Substitutions in a minibinder against a DUF3850 domain-containing protein

The starting design is an 88-residue minibinder that meets its target, a DUF3850 domain-containing protein, mainly through strand 3 and helix 1. All structures and outcomes here are computed rather than measured.

Target sequence: MKTVTKKIDTIWFENILAGRKKFELRLADFDIAEGDILRLEEWVGDGAERKFTGRYLEKQITYLRKIDLKDWVNKQPELLDKGMYVLQFE

Starting design: GKKRKFPMETDAEPDLEKENGKYYAVFDVVLLGKDLETGEEYLFHAEMPLLLKEKSLDRDNPEVQKEIKENRKLAKTILKKIFLKVMN

A model of the two together, with the target as the first chain:
Amino acid sequence: MKTVTKKIDTIWFENILAGRKKFELRLADFDIAEGDILRLEEWVGDGAERKFTGRYLEKQITYLRKIDLKDWVNKQPELLDKGMYVLQFE
Amino acid sequence: GKKRKFPMETDAEPDLEKENGKYYAVFDVVLLGKDLETGEEYLFHAEMPLLLKEKSLDRDNPEVQKEIKENRKLAKTILKKIFLKVMN
């Protein structure tokens, strides 16, 4: 079991906090598995002004699927190469 | 399984970003559905940075506008297909 940290904007942080958002969809360019902890840090601002607010959520991944996009994208090389994670938590 | 109706709404304009010499339109794509038996709502959101061939952050550039239109359609298609794959 490991913890993977990712940044999230306030609006989606609030939706997770409220229980309205139970999935994260991310480019599959990192290692994560069912049972791992997703630490979502709330970040605000743009560019050099972007900073951590001090709020975070830790969610255990209860369902994980890696979606291969090779049949759906042909002009987006990173999506073609990596695919996307679907990460469900409670 | 049973099919559920999930409305899909058109998003706001994407942010234009440059990273490592590559140019992106970054889309926030949202799909909200409801399980008609339980009333449970499902919020699907993805931030999708989609590559621009035109190396410009100028939203008024006609080629950038054309690519934004194409990439918006792709982003919505990807989210819808991911959703259907997960729910089936």
């Amino acid at each position: 079991m490991k913890t993977v940290t990712k940044k999230i904007d306030t609006i989606w942080f609030e939706n997770i906090l409220a229980g309205r958002k139970k999935f994260e969809l991310r480019l599959a360019d990192f290692d994560i598995a069912e049972g791992d902890i997703l630490r979502l840090e709330e970040w605000v601002g743009d560019g050099a002004e972007r900073k951590f607010t001090g709020r975070y959520l830790e969610k255990q991944i209860t369902y994980l699927r890696k979606i291969d996009l090779k049949d759906w994208v042909n002009k987006q090389p990173e999506l073609l190469d990596k695919g996307m994670y679907v990460l469900q938590f409670e | 399984g049973k099919k559920r109706k999930f409305p899909m709404e058109t998003d706001a304009e994407p942010d234009l970003e440059k990273e490592n010499g590559k140019y992106y339109a970054v889309f926030d794509v949202v799909l909200l559905g409801k399980d008609l038996e339980t009333g449970e709502e499902y919020l699907f959101h993805a931030e999708m940075p989609l590559l621009l061939k035109e190396k410009s952050l100028d939203r008024d550039n006609p080629e950038v506008q054309k690519e934004i239109k194409e990439n918006r359609k792709l982003a919505k298609t990807i989210l819808k297909k991911i959703f259907l794959k997960v729910m089936n």

Strand 3 runs from target W12 and K21 past F23 and L25 to Q76 and P77. Helix 1 lies against target I67, L69, W72 and V73. Below, target residues are labelled as such and all others are the binder's. Each variant is compared with the parent sequence, the best design so far.

1. After L79E, the binder is predicted to bind much more loosely. L79, in helix 1, only grazes target L25, and the variant has no reliable pose. A charge here may disturb the helix's nonpolar packing.

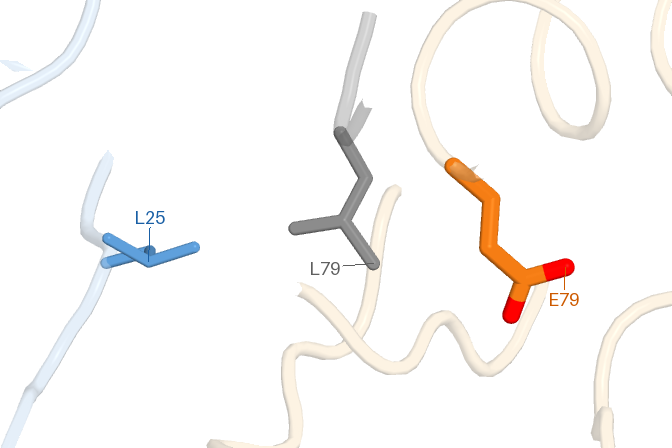
L79E near target L25, overlaid on the earlier design's pose, with the old side chain gray, the new one orange and target residues blue. Only one of the repeated predictions is pictured each time, with dashes for its possible hydrogen bonds; the text counts only contacts that most of the models share.

2. In a word, the prediction for L43Q+L51Y is worse, and by a wide margin. In strand 3, L43 rests on target W12, N15 and K21, while L51 touches target P77 and makes a backbone hydrogen bond to target Q76. No pose is dependable, so the effects of added polarity and added bulk cannot be separated.

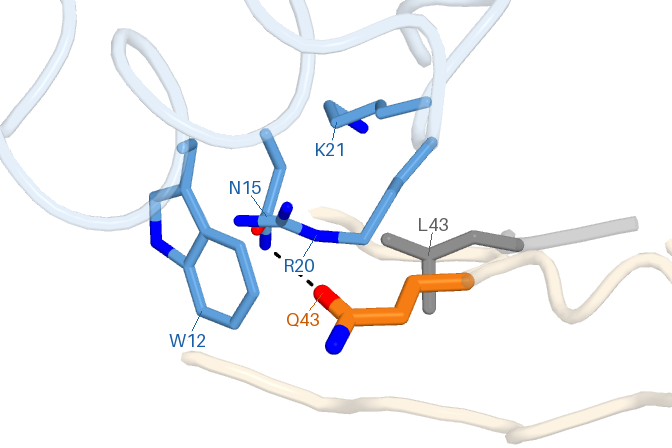
L43Q with target W12, N15, R20 and K21.

3. With A46G+L50F+I82F applied, predicted binding is reduced. In the parent, A46 and L50 of strand 3 contact target L25 and Q76 respectively, and I82 of helix 1 sits among target L25, I67 and M84. The variant's placement is uncertain. Glycine could loosen the strand, or a ring at 82 could crowd the interface.

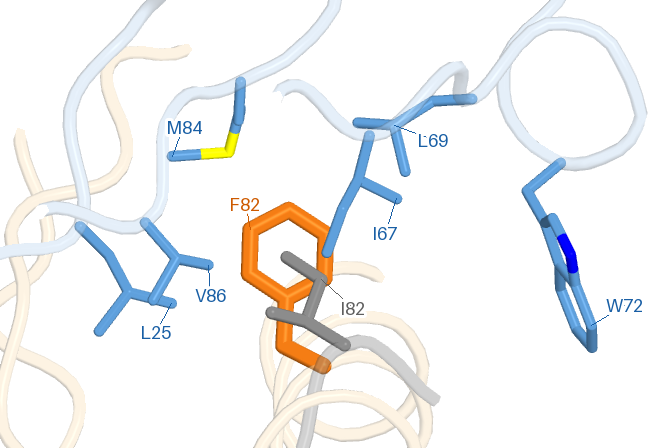
I82F with target L25, I67, L69, W72, M84 and V86.

4. Against the parent sequence, H45V+K85W loses heavily on predicted binding. H45, in strand 3, hydrogen-bonds to target W12. K85, in helix 1, lies on target I67 and W72 and makes a backbone hydrogen bond to target R65. Valine has no polar side-chain group and tryptophan is bulky, but without a credible pose neither can be singled out.

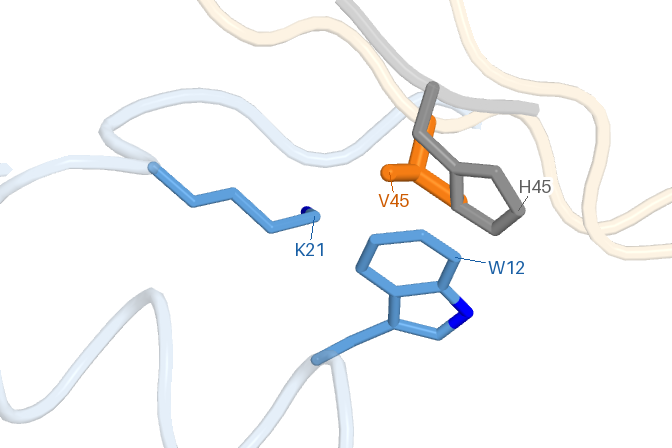
H45V with target W12 and K21.

5. The L50F variant is expected to bind the target better. Phenylalanine keeps the contact with target Q76 and also reaches target L79, although L74 loses touch with target V73. The larger ring appears to cover more nonpolar surface. L50F joins the parent sequence.

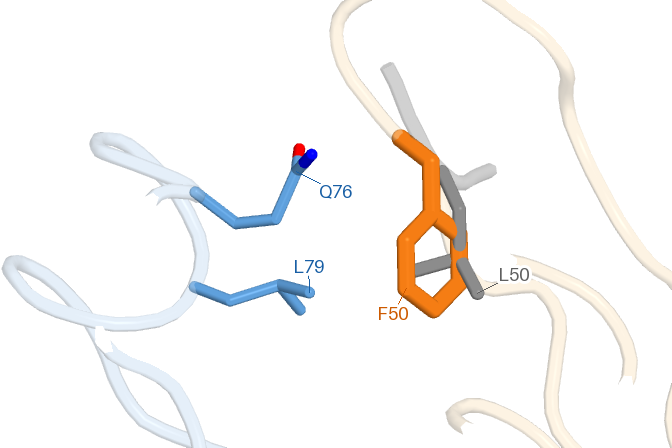
L50F with target Q76 and L79.

6. After Y42M+N71Y, the binder is predicted to bind far more loosely. In strand 3, Y42 lies against target F23, whereas methionine merely brushes target R20. In helix 1, Y71 gains a hydrogen bond to target Q76, and elsewhere E47 forms a salt bridge with target R26. These gains may not repay the lost aromatic contact, though neither substitution is tested alone.

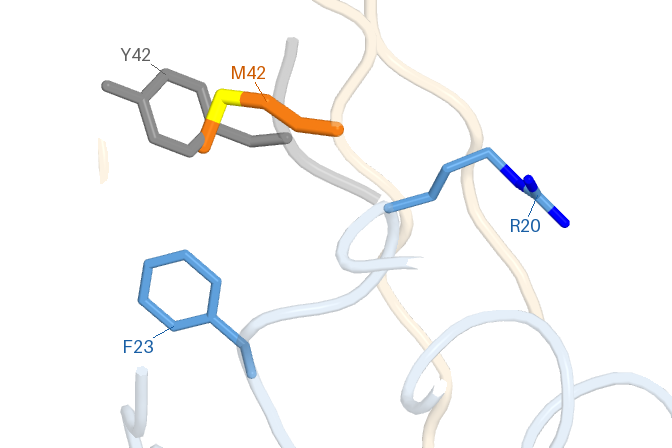
Y42M with target R20 and F23.

7. The predicted verdict on L74E is much worse. This helix 1 leucine lightly touches target W72 and V73. Glutamate packs against target V73 and hydrogen-bonds to the backbone of target N74, so the contacts alone do not explain the loss. Partly burying a charge may be costly.

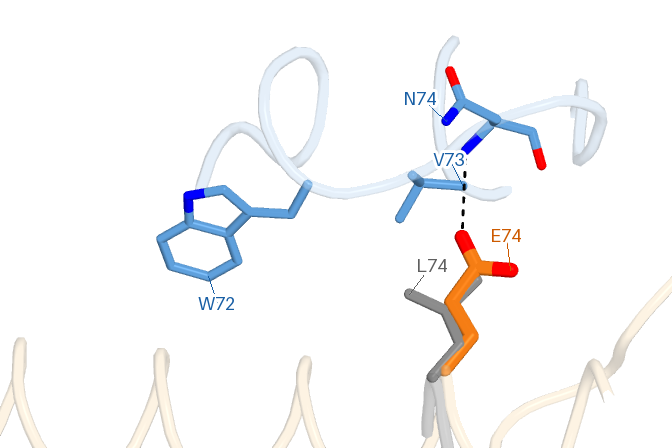
L74E with target W72, V73 and N74.

8. With D28E+K85L applied, modelled binding is greatly reduced. In strand 2, D28 has no stable target contact, while E28 packs against and hydrogen-bonds to target W12. L85 retains target I67 but loses target W72 and the backbone bond to target R65, which may outweigh that gain.

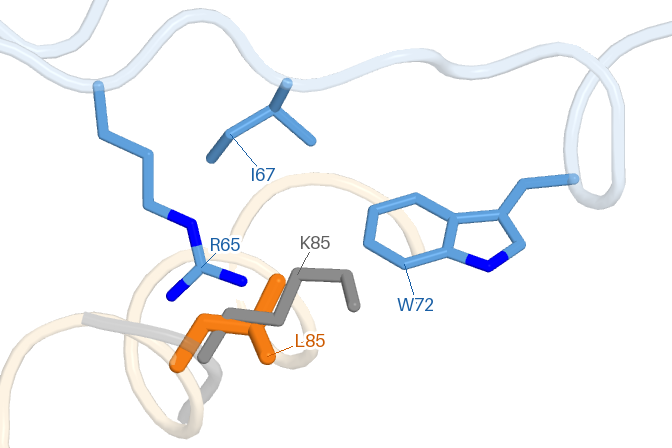
K85L with target R65, I67 and W72.

9. Against the parent sequence, D28E alone loses on computed binding. Here the glutamate does not engage target W12, and both it and E47 lie near the like-charged target D9. Uncompensated repulsion is a plausible cause. The drop is smaller than in variant 8, suggesting that K85L adds to the loss there.

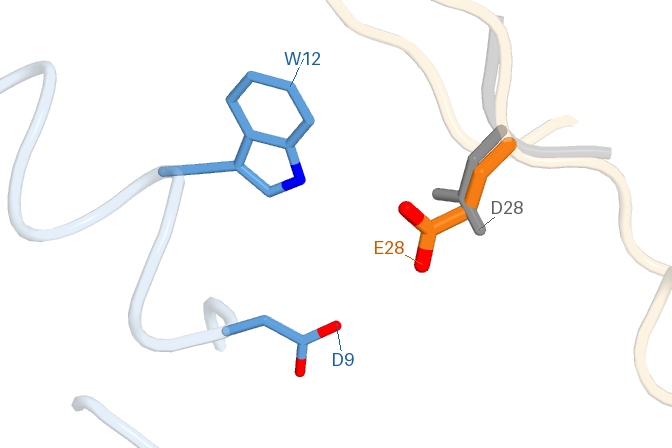
D28E with target D9 and W12.

10. The E13T+H45Q+K85L variant is predicted to bind about as well as the parent. Loop position 13 stays off the target. Q45 lies on target W12 and K21 without histidine's hydrogen bond to the tryptophan, which D28 now supplies. This time L85 preserves lysine's contacts with target R65, I67 and W72, perhaps explaining why it is tolerated. The parent is unchanged.

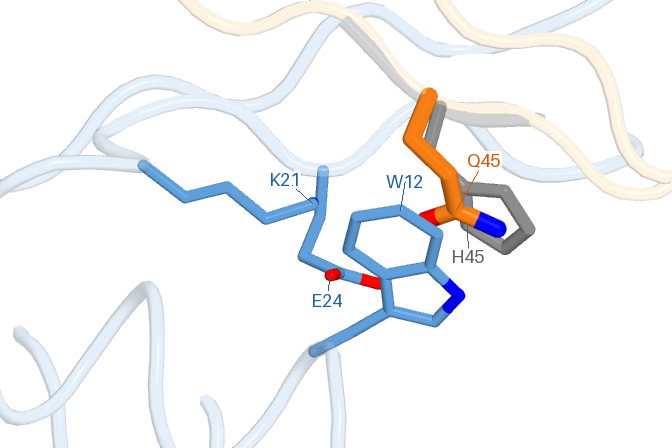
H45Q with target W12, K21 and E24.

11. After F44W, the binder is predicted to bind more loosely. In strand 3, tryptophan keeps phenylalanine's contacts with target F23 and L25 and adds target V86, while new hydrogen bonds appear elsewhere. The contacts do not account for the decline, though the larger ring may fit less comfortably.

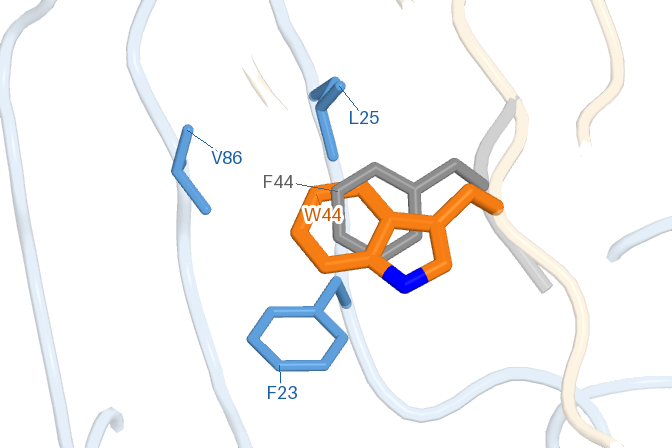
F44W with target F23, L25 and V86.

12. In a word, H45Q+M48L+E63K is predicted to be better. Q45 again rests on target W12 and K21, leaving D28 to hydrogen-bond to the tryptophan. In strand 3, L48 packs against target M84, which methionine only skims. K63, in helix 1, stays clear of the target. Firmer nonpolar packing may help, but no substitution is isolated. All three enter the parent sequence.

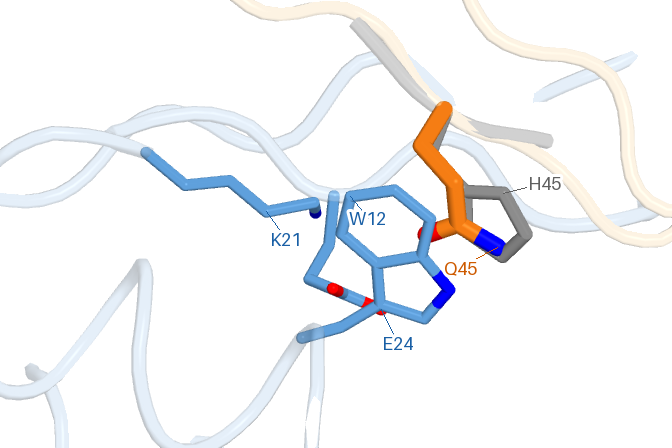
H45Q beside target W12, K21 and E24.

13. With D28E+K85L applied to the new parent, predicted binding is much reduced. E28 loses aspartate's hydrogen bond to target W12. L85 leaves target W72 and only grazes target R65 and I67. As in variant 8, the loss coincides with a weakened hold at position 85.

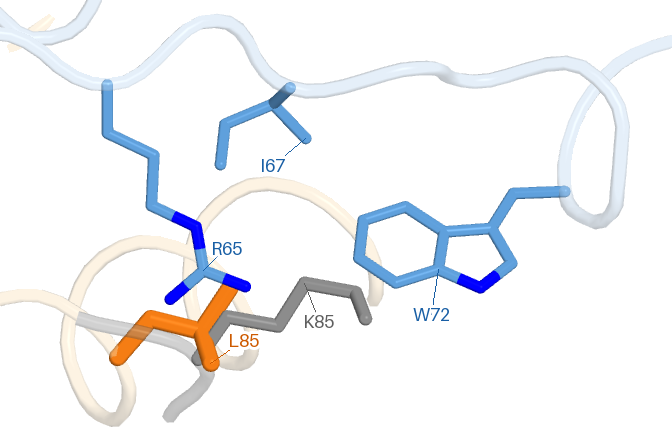
K85L beside target R65, I67 and W72.

14. Against the parent sequence, K85Y is expected to lose by a large margin. Tyrosine removes a like-charge pairing with target R65, hydrogen-bonds to that residue and still touches target I67. However, the backbone bond and the contact with target W72 are gone. Lysine's flexible chain seems to suit this site better than a rigid ring.

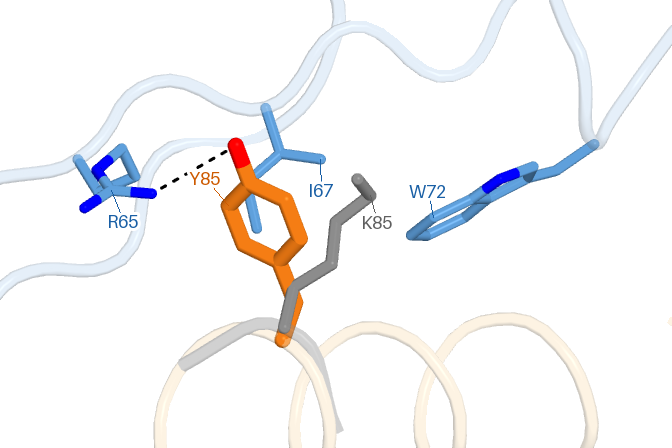
K85Y with target R65, I67 and W72.

15. The Y42Q variant is predicted to bind the target less well. Glutamine trades a light contact with target F23 for packing on target K22 and a hydrogen bond to its backbone. Neighboring L43 shifts from target W12 toward target R20. The tyrosine may help position the strand, which would also fit variant 6.

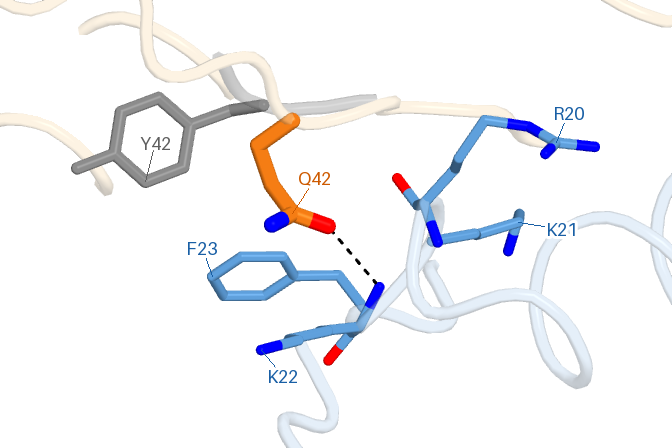
Y42Q with target R20, K21, K22 and F23.

16. After Y24L+Q45R+E47D, the binder is expected to bind much more loosely. In strand 2, L24 loses tyrosine's faint contact with target E78. R45 keeps target W12 but leaves target K21, possibly through charge repulsion. In strand 3, D47 withdraws from the like-charged target D9. The individual contributions are unresolved.

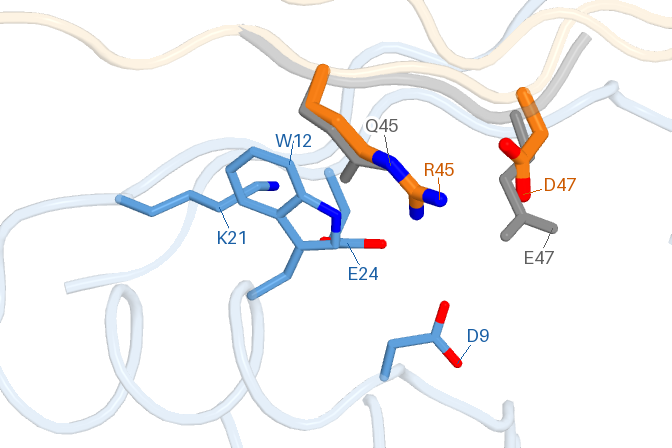
Q45R and E47D with target D9, W12, K21 and E24.

17. The predicted verdict on D28E+K53M is better. E28 keeps the hydrogen bond to target W12 and adds packing against it, while remaining near target D9. In a loop, M53 replaces a lysine that sits close to target K75, presumably easing repulsion. Neither is tested alone on this parent, and both are retained.

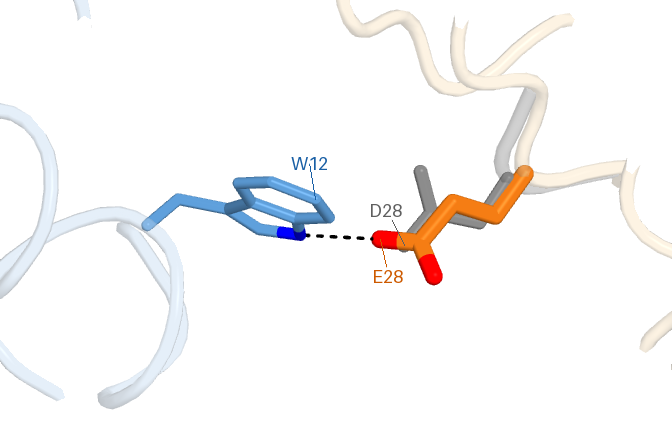
D28E with target W12.

The best design overall is variant 17, carrying D28E+H45Q+M48L+L50F+K53M+E63K. It is predicted to bind far better than the starting design, with a confidently modelled interface.

Final design: GKKRKFPMETDAEPDLEKENGKYYAVFEVVLLGKDLETGEEYLFQAELPFLLMEKSLDRDNPKVQKEIKENRKLAKTILKKIFLKVMN

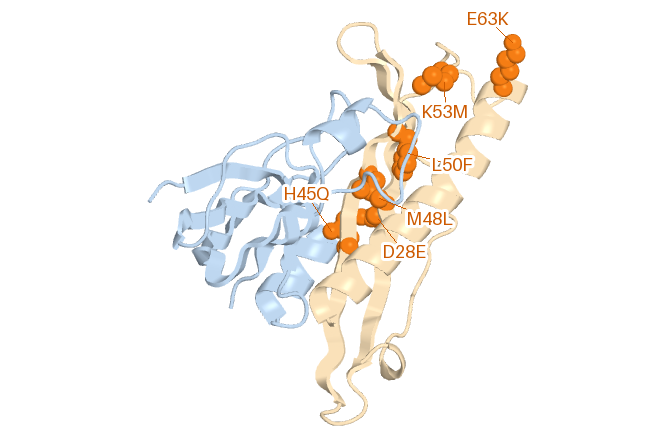
The final complex, with the target pale blue, the binder pale orange and side chains that differ from the start as orange spheres.

The predictions favor a largely nonpolar interface carried by strand 3 and helix 1. Along the strand, they favor leucine at 43 against target W12, phenylalanine rather than tryptophan at 44 against target F23 and L25, and tyrosine at 42. Phenylalanine at 50, reaching target L79, is the only substitution that improves predicted binding by itself. In the helix, they favor leucine at 74 and 79, with I82 against target M84 and lysine at 85 lying across target I67 and W72.

Other preferences rest on combined substitutions: glutamine at 45 with an acidic residue at 28 hydrogen-bonding to target W12, leucine at 48 against target M84, and a neutral residue at 53 near target K75. Glutamate at 28 depends on its context. The predictions argue against acidic residues at 74 or 79, aromatic rings at 85, and giving up established packing for an extra hydrogen bond.